# Reading a nanobody interface on ADP-ribosyl-(dinitrogen reductase) hydrolase

The starting design is a nanobody set against a bacterial protein annotated as ADP-ribosyl-(dinitrogen reductase) hydrolase, from Pseudomonadota. All structures here are computed, and every verdict on binding comes from prediction rather than measurement.

Target: MSGENDDPFLISARVRQKLADKHNVVPAEVEQCFLNFNGSQFLEDEREEHRTDPSTKWFISETDSGRLLKICFMFYEDRQKFAIKSAFEPNKAEIEMFFKAK

Starting nanobody: QVQLVESGGGLVQAEGSLRLSCLVSGDTIDDYLLGWYRQAPGKQREFVARIFDEENIRYADSVRGRFTISKDNSKKTLYLQMGSLQPEDTAVYYCRLHDDGEYWGQGTQVTVSS

Predicted starting complex, target first:
Amino acid sequence: MSGENDDPFLISARVRQKLADKHNVVPAEVEQCFLNFNGSQFLEDEREEHRTDPSTKWFISETDSGRLLKICFMFYEDRQKFAIKSAFEPNKAEIEMFFKAK
Amino acid sequence: QVQLVESGGGLVQAEGSLRLSCLVSGDTIDDYLLGWYRQAPGKQREFVARIFDEENIRYADSVRGRFTISKDNSKKTLYLQMGSLQPEDTAVYYCRLHDDGEYWGQGTQVTVSS
């Protein structure tokens, strides 16, 4: 039933290595953040809007252990997949921006 | 610099209630994401609840419906109202403020006897 086509996440080997090396983040933590995400809209990354197609979006959520992460991704509508660009612990400004956003 | 001081821990019987407080000094708390974590002996620290404002509250599944997180911005105080306490809730409870650095309180012991 749940085959390879059921996985909504694309995390390349290069991205997995970057997450581990720079941020001590594993793919499971990224997936937990998506599953725990409670209903706010994803935000656009305004500085990168002209550099990517589709645009880069981001949100803040927690892992199951409560670790707070900012997740950056691109959504491919034709494949219905979230391609992960980055994940790391946000700073205060990013936290405020996310939770104050409409 | 921001400092966090927890209070309100203690010994309580199963099915009892307890309210924890965390006084924040050094800044206002309006724009911070604040949370409670706990660590039982021999276990890793685990998430309990967090709040940014009344529309942005999250609980761990193990405490949902029994615990209530709140804050009073004017008193610079974060609260955790704990109800229907069970022995497995026994832990040191920590207040956390999310910032560029990590700010944690010293912890307050909660012990639930059967």
């Amino acid at each position: 039933m749940s085959g390879e086509n059921d996985d909504p996440f694309l995390i390349s080997a290069r991205v997995r290595q970057k997450l581990a090396d720079k941020h001590n983040v594993v793919p499971a933590e990224v997936e937990q953040c998506f599953l725990n995400f409670n209903g706010s809209q994803f935000l656009e990354d305004e500085r990168e809007e002209h550099r990517t197609d589709p645009s880069t979006k981001w949100f803040i959520s927690e892992t199951d252990s409560g670790r707070l992460l900012k997740i950056c991704f691109m959504f491919y509508e034709d494949r219905q997949k979230f391609a992960i660009k980055s994940a790391f612990e946000p700073n205060k400004a990013e936290i405020e921006m996310f939770f104050k956003a409409k | 610099q921001v400092q966090l001081v927890e209070s309100g821990g203690g010994l309580v019987q199963a099915e009892g209630s307890l309210r924890l407080s965390c006084l924040v000094s050094g800044d206002t708390i309006d724009d911070y994401l604040l949370g409670w974590y706990r660590q039982a002996p021999g276990k890793q620290r685990e998430f309990v609840a967090r709040i940014f404002d009344e529309e942005n509250i999250r609980y761990a599944d193990s405490v949902r419906g029994r615990f209530t997180i709140s804050k009073d911005n004017s008193k610079k105080t974060l609260y955790l109202q704990m109800g229907s306490l069970q022995p497995e809730d026994t832990a040191v409870y920590y207040c956390r403020l999310h910032d560029d650095g990590e700010y944690w309180g010293q912890g307050t012991q909660v012990t639930v006897s059967s």

Numbering runs sequentially along each chain, not by an antibody scheme. The binder's three loops, CDR1 to CDR3, meet a target helix bearing Lys92, Ile95, Glu96, Phe99 and Lys100. CDR2 also reaches target Glu62, CDR3 touches target Leu68, and the framework rests against target Ser65 and Gly66. All mutations are in the binder, and each mutant is compared with the parent sequence, the best design so far.

## CDR1 and its partners across the interface

Q: Binder Asp31 forms a salt bridge with target Lys100 but lies near the like-charged Glu96. Arg58 pairs with target Glu62, and His98 rests on target Leu68. Are D31G, R58K and H98Y likely to strengthen binding?

A: Yes, likely, and this mutant becomes the parent sequence. Lys58 keeps the salt bridge, Tyr98 still covers Leu68, and Gly31 hardly reaches the target. Relief of charge repulsion may help, though no mutation is tested alone.

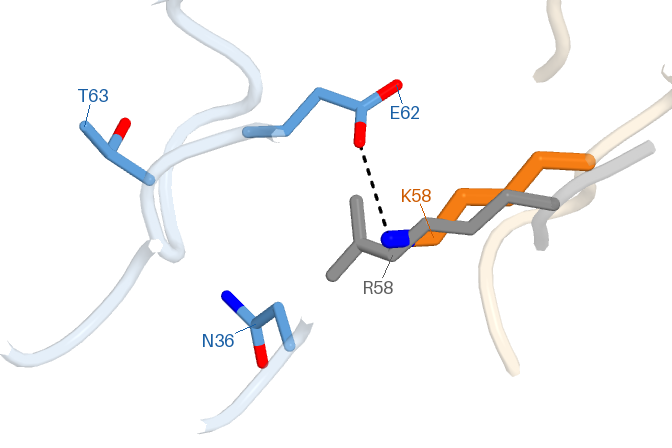
R58K near target Asn36, Glu62 and Thr63, with the old side chain gray, the new one orange and target residues blue. Throughout, dashed lines are the polar contacts of just the one model drawn; the description keeps to bonds found in a majority of the models.

Q: Binder Gly31 only grazes the helix, and Tyr32 lies against target Lys92. Can I order G31T with Y32W and expect to keep binding?

A: Yes, predicted binding improves, and both mutations carry forward. Thr31 meets target Glu96, Trp32 stays on Lys92, and binder Asp99 gains a salt bridge to that lysine. Threonine plausibly adds contact without adding a repelling charge.

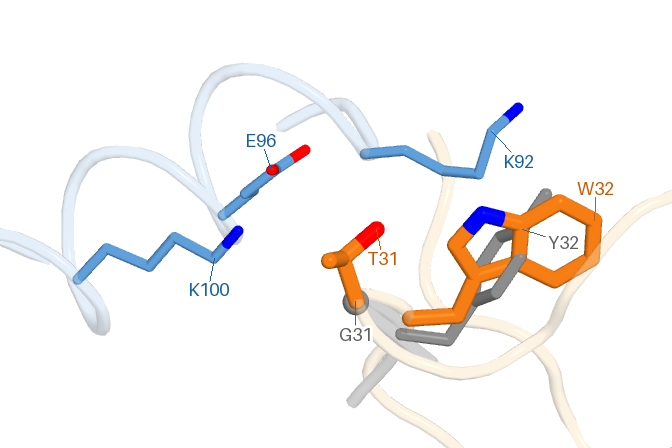
G31T and Y32W beside target Lys92, Glu96 and Lys100.

Q: Binder Thr31, Trp32 and Tyr98 touch target Glu96, Lys92 and Leu68, respectively. Do T31D, W32V and Y98H make the nanobody bind better?

A: No, it is predicted to bind worse, so the parent sequence stays. The pose shifts, and although Asp31 regains target Lys100, Val32 scarcely reaches Lys92. That thinner contact and the acid beside Glu96 may both cost something.

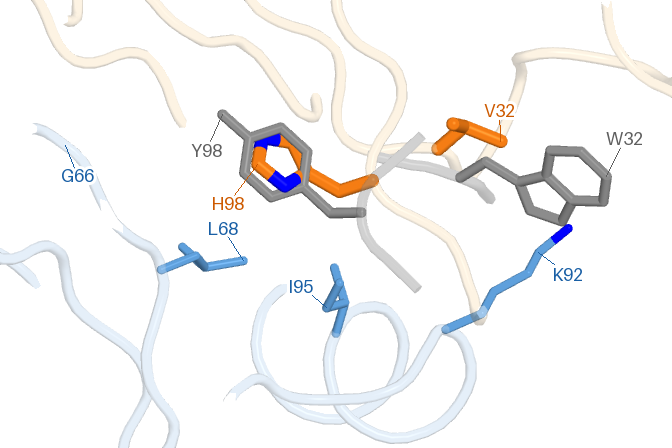
Y98H and W32V with target Gly66, Leu68, Lys92 and Ile95.

Q: Binder Trp32 leans on target Lys92, while Glu102 has no steady partner. Are W32S and E102Q a gain, a loss or a wash?

A: A predicted gain, giving a new parent sequence. In a shifted pose, Ser32 hydrogen-bonds to Lys92. Gln102 bonds to the backbone of target Leu68 and lies against target Glu89. A neutral amide probably approaches Glu89 more easily than an acid, but the mutations share the credit.

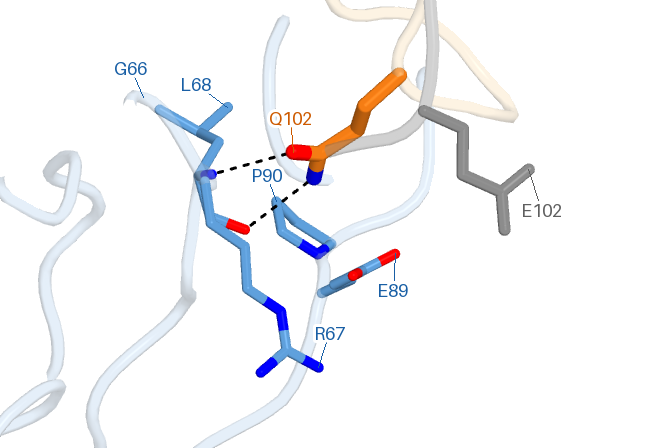
E102Q near target Gly66, Arg67, Leu68, Glu89 and Pro90, with the old binder laid onto the new pose.

## The loops around target Lys92 and Leu68

Q: Binder Thr28 brushes target Lys92, and Asp99 forms a salt bridge with it. Are T28D and D99N likely to strengthen binding?

A: No, they probably weaken it greatly. Asp28 remains peripheral, and Asn99 touches the lysine without a charge to pair with it. Binder Asp27 picks up a salt bridge there, apparently a poor substitute, while Tyr98 loses target Gly66.

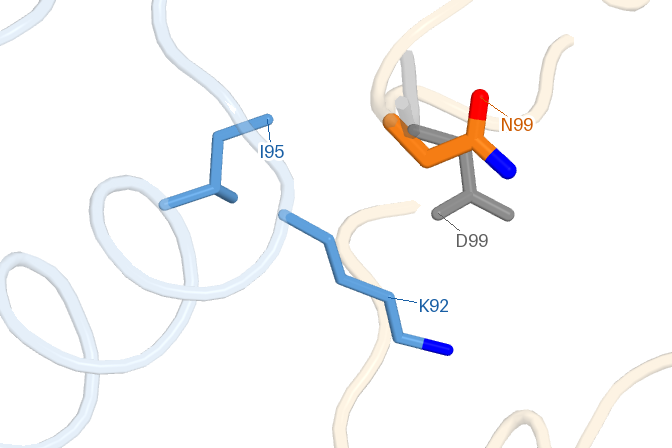
D99N beside target Lys92 and Ile95.

Q: Binder Asp30 makes no lasting contact, and Thr31 sits against target Glu96. Can I order D30E with T31G and expect to keep binding?

A: No, binding likely drops sharply. Glu30 finds no partner, Gly31 gives up most of threonine's contact, and CDR2 loses backbone hydrogen bonds to target Phe99 and Asn36. Glycine may loosen the loop, though an earlier parent sequence tolerated it.

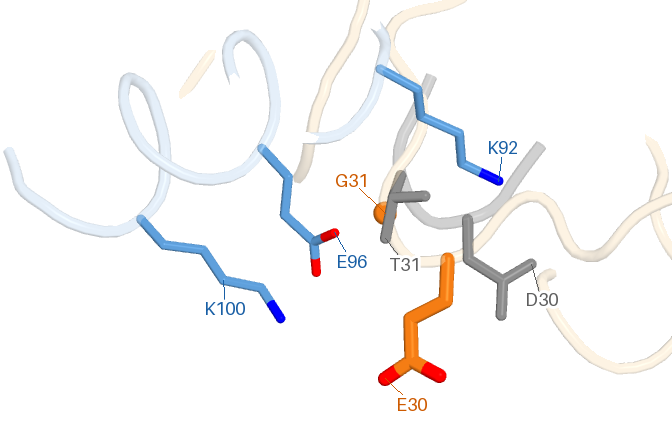
T31G and D30E with target Lys92, Glu96 and Lys100.

Q: Binder Tyr98 and Gln102 hydrogen-bond to the target backbone at Gly66 and Leu68, respectively. Do Y98H and Q102E improve binding?

A: No, modelled binding is far worse. Restoring these starting residues removes both bonds. His98 still touches Leu68, but Glu102 sits near target Glu89, where the two negative charges probably repel.

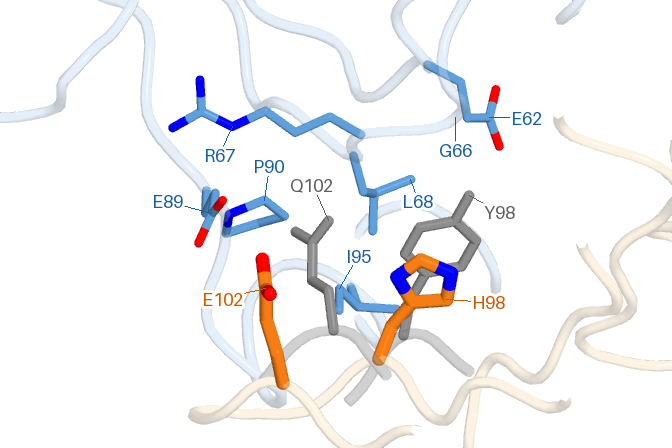
Y98H and Q102E among target Gly66, Leu68, Glu89 and Ile95.

Q: Binder Leu33 contacts target Leu68 and Phe99, while Tyr98 covers target Gly66 and Leu68. Are L33R and Y98N a gain, a loss or a wash?

A: A large predicted loss. No reliable pose emerges, so the new contacts are unknown. A charge and a small polar group seem ill suited to this hydrophobic patch.

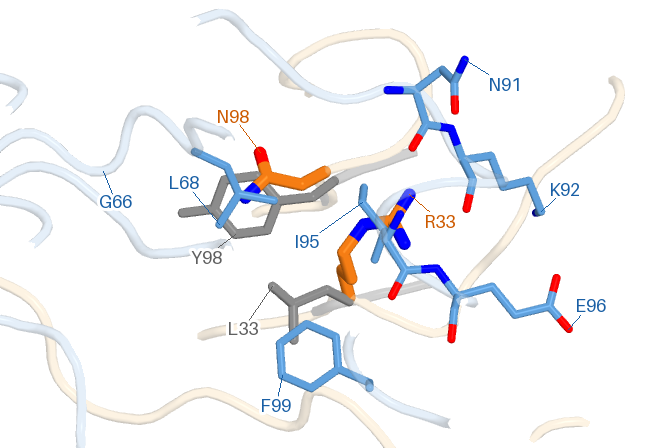
Y98N and L33R laid onto the parent's pose, near target Gly66, Leu68, Ile95 and Phe99.

Q: Binder Thr31 touches target Glu96, and Asp100 hydrogen-bonds to the backbone of target Lys92. Are T31E and D100S likely to strengthen binding?

A: No, they probably weaken it considerably. Glu31 pairs with target Lys100 but brings negative charge close to Glu96. Ser100 trades Lys92 for a backbone bond with target Pro90. The new salt bridge seems unable to offset the repulsion and lost contacts.

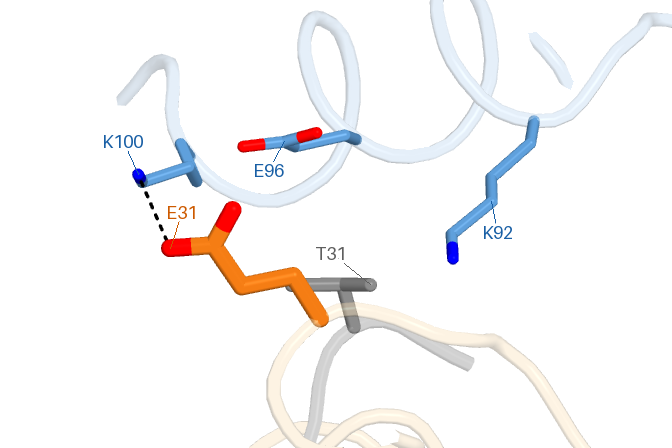
T31E beside target Lys92, Glu96 and Lys100.

Q: Binder Tyr98 lies across target Gly66 and Leu68, and Asp99 pairs with target Lys92. Can I order Y98D with D99L and expect to keep binding?

A: No, expect a steep drop, and the model cannot place this mutant with confidence. The chemistry looks mismatched twice over, with an acid facing a leucine and a leucine facing a lysine.

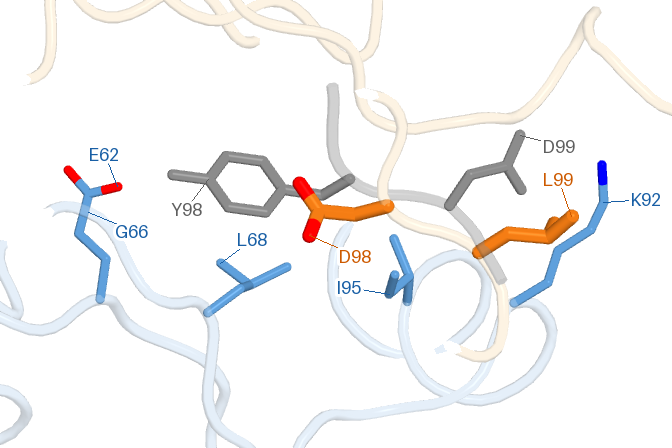
D99L and Y98D with target Glu62, Gly66, Leu68, Lys92 and Ile95.

## The helix face and its flanks

Q: Binder Phe52 spans target Ile95, Glu96, Phe99 and Lys100. Lys58 holds target Glu62 and Asn36, and Asp100 holds target Lys92. Do F52I, K58H and D100P improve binding?

A: No, predicted binding falls. The pose moves: Ile52 keeps only Phe99 and Lys100, His58 exchanges its partners for the backbone of target Asn38, and Pro100 rests on target Asn91. Reduced helix coverage and the missing salt bridge may both contribute.

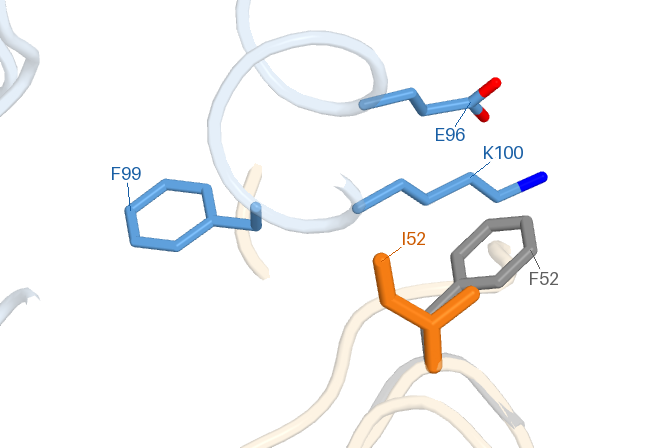
F52I near target Glu96, Phe99 and Lys100, with the old binder laid onto the new pose.

Q: Binder Phe52 lies along the target helix, and Tyr98 covers target Gly66 and Leu68. Are F52Y and Y98A a gain, a loss or a wash?

A: A predicted loss. Tyr52 keeps its helix contacts apart from target Lys100, whereas Ala98 hardly reaches Leu68 and loses the Gly66 bond. Removing the ring at 98 is the likelier cause, though the pair cannot establish that.

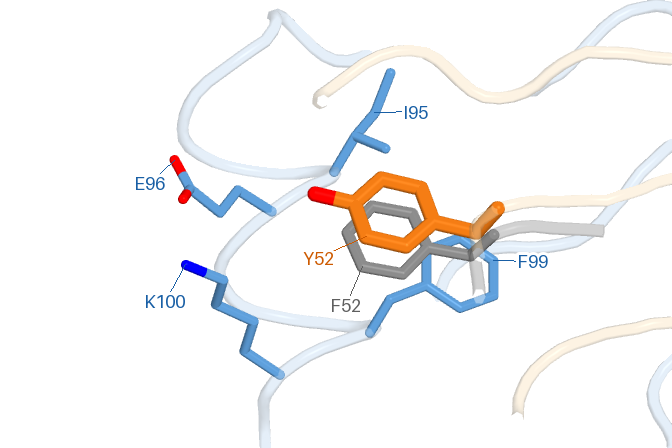
F52Y against target Ile95, Glu96, Phe99 and Lys100.

Q: Binder Ser32 hydrogen-bonds to target Lys92, and Leu33 contacts target Leu68 and Phe99. Are S32N and L33I likely to strengthen binding?

A: No, they probably weaken it severely, leaving no dependable pose and no contacts to explain why. Position 32 has accepted larger residues before, so isoleucine's branching near the backbone is one suspect.

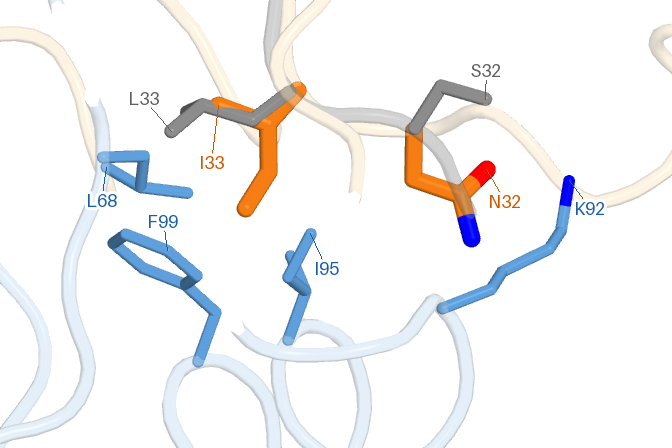
L33I and S32N laid onto the parent's pose, near target Leu68, Lys92, Ile95 and Phe99.

Q: Binder Ser32 bonds to target Lys92, while Phe52 covers the helix from target Ile95 to Lys100. Can I order S32Y with F52G and expect to keep binding?

A: No, binding likely plunges, and the pose becomes uncertain. The starting design accommodates Tyr32, which points tentatively to the loss of Phe52's broad hydrophobic surface.

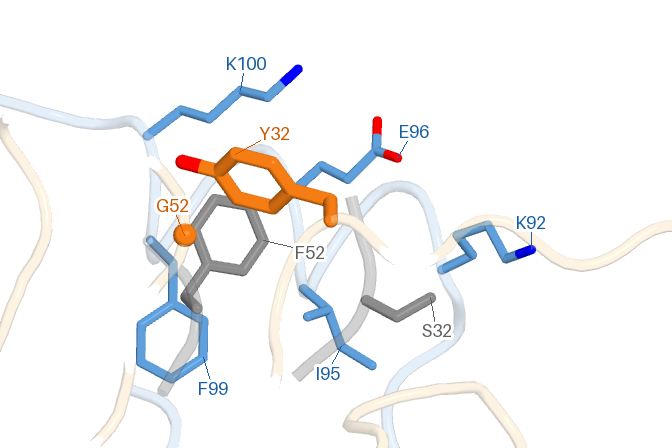
F52G and S32Y with target Lys92, Ile95, Glu96, Phe99 and Lys100.

Q: Binder Thr31 meets target Glu96, and Asp99 pairs with target Lys92. Do T31W and D99H improve binding?

A: No, computed binding is much worse. His99 touches Lys92 without a salt bridge. In the shifted pose, Trp31 takes target Glu96 and Lys100 while binder Phe52 loses them, suggesting that the bulky ring crowds its neighbor.

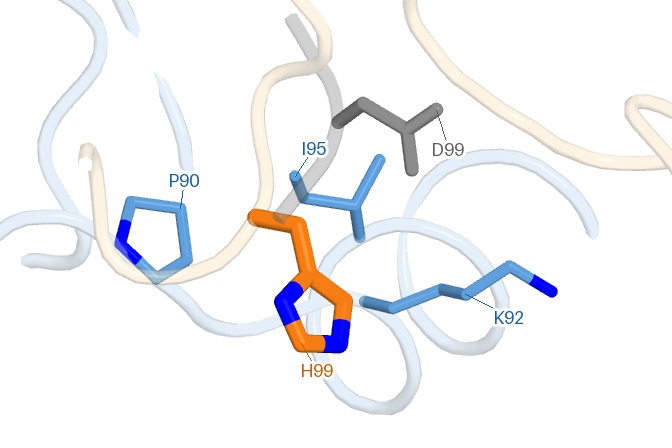
D99H beside target Pro90, Lys92 and Ile95.

Q: Binder Thr31 rests on target Glu96, and Tyr98 on target Gly66 and Leu68. Are T31K and Y98I a gain, a loss or a wash?

A: A heavy predicted loss, with no trustworthy pose. Lysine could complement Glu96 but might be repelled by target Lys100, and isoleucine lacks tyrosine's ring and hydroxyl. Either could be responsible.

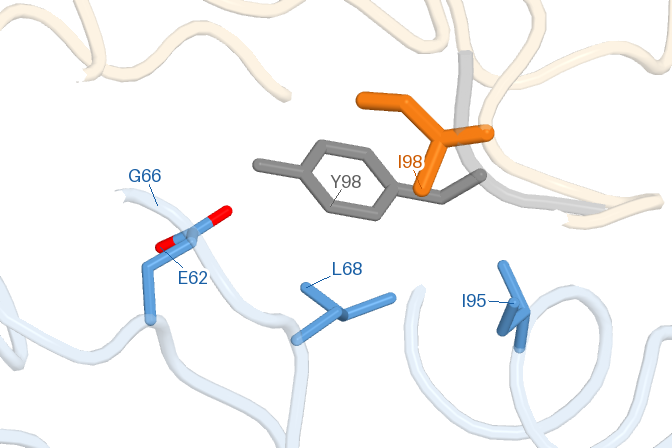
Y98I near target Glu62, Gly66, Leu68 and Ile95.

## The whole interface

The best design is the parent sequence established by W32S and E102Q. It differs from the start by D31T, Y32S, R58K, H98Y and E102Q, and is predicted to bind far better, with a confidently modelled interface.

Final nanobody: QVQLVESGGGLVQAEGSLRLSCLVSGDTIDTSLLGWYRQAPGKQREFVARIFDEENIKYADSVRGRFTISKDNSKKTLYLQMGSLQPEDTAVYYCRLYDDGQYWGQGTQVTVSS

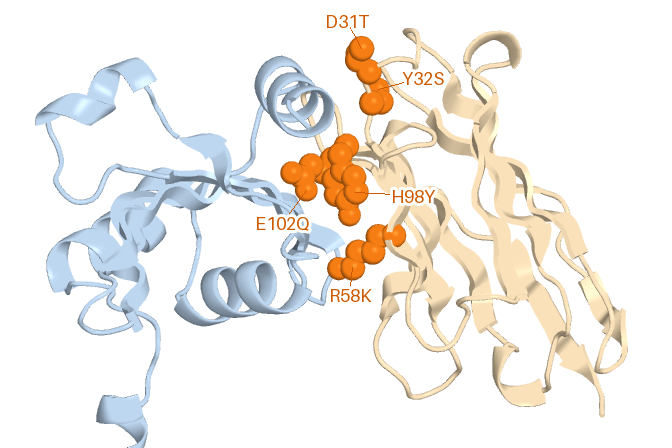
The final complex, with the target pale blue, the binder pale orange and side chains that differ from the start as orange spheres.

Because the mutations come in groups, lessons about single positions remain inferences. The predictions favor hydrophobic cover for target Leu68, Ile95 and Phe99, supplied by binder Leu33, Phe52 and Tyr98. Around that core, they favor complementary charges: binder Asp99 for target Lys92, and binder Arg50 and Lys58 for target Glu62. Binder Ser32 and Asp100 add hydrogen bonds at Lys92, while Tyr98 and a neutral Gln102 bond to the target backbone at Gly66 and Leu68. Beside target Glu96, a small uncharged Thr31 fares best.

The predictions argue against acids at binder positions 31 and 102, great bulk at 31, and removing the charge at 99. They also disfavor replacing Leu33 or giving up the large aromatic side chains at 52 and 98.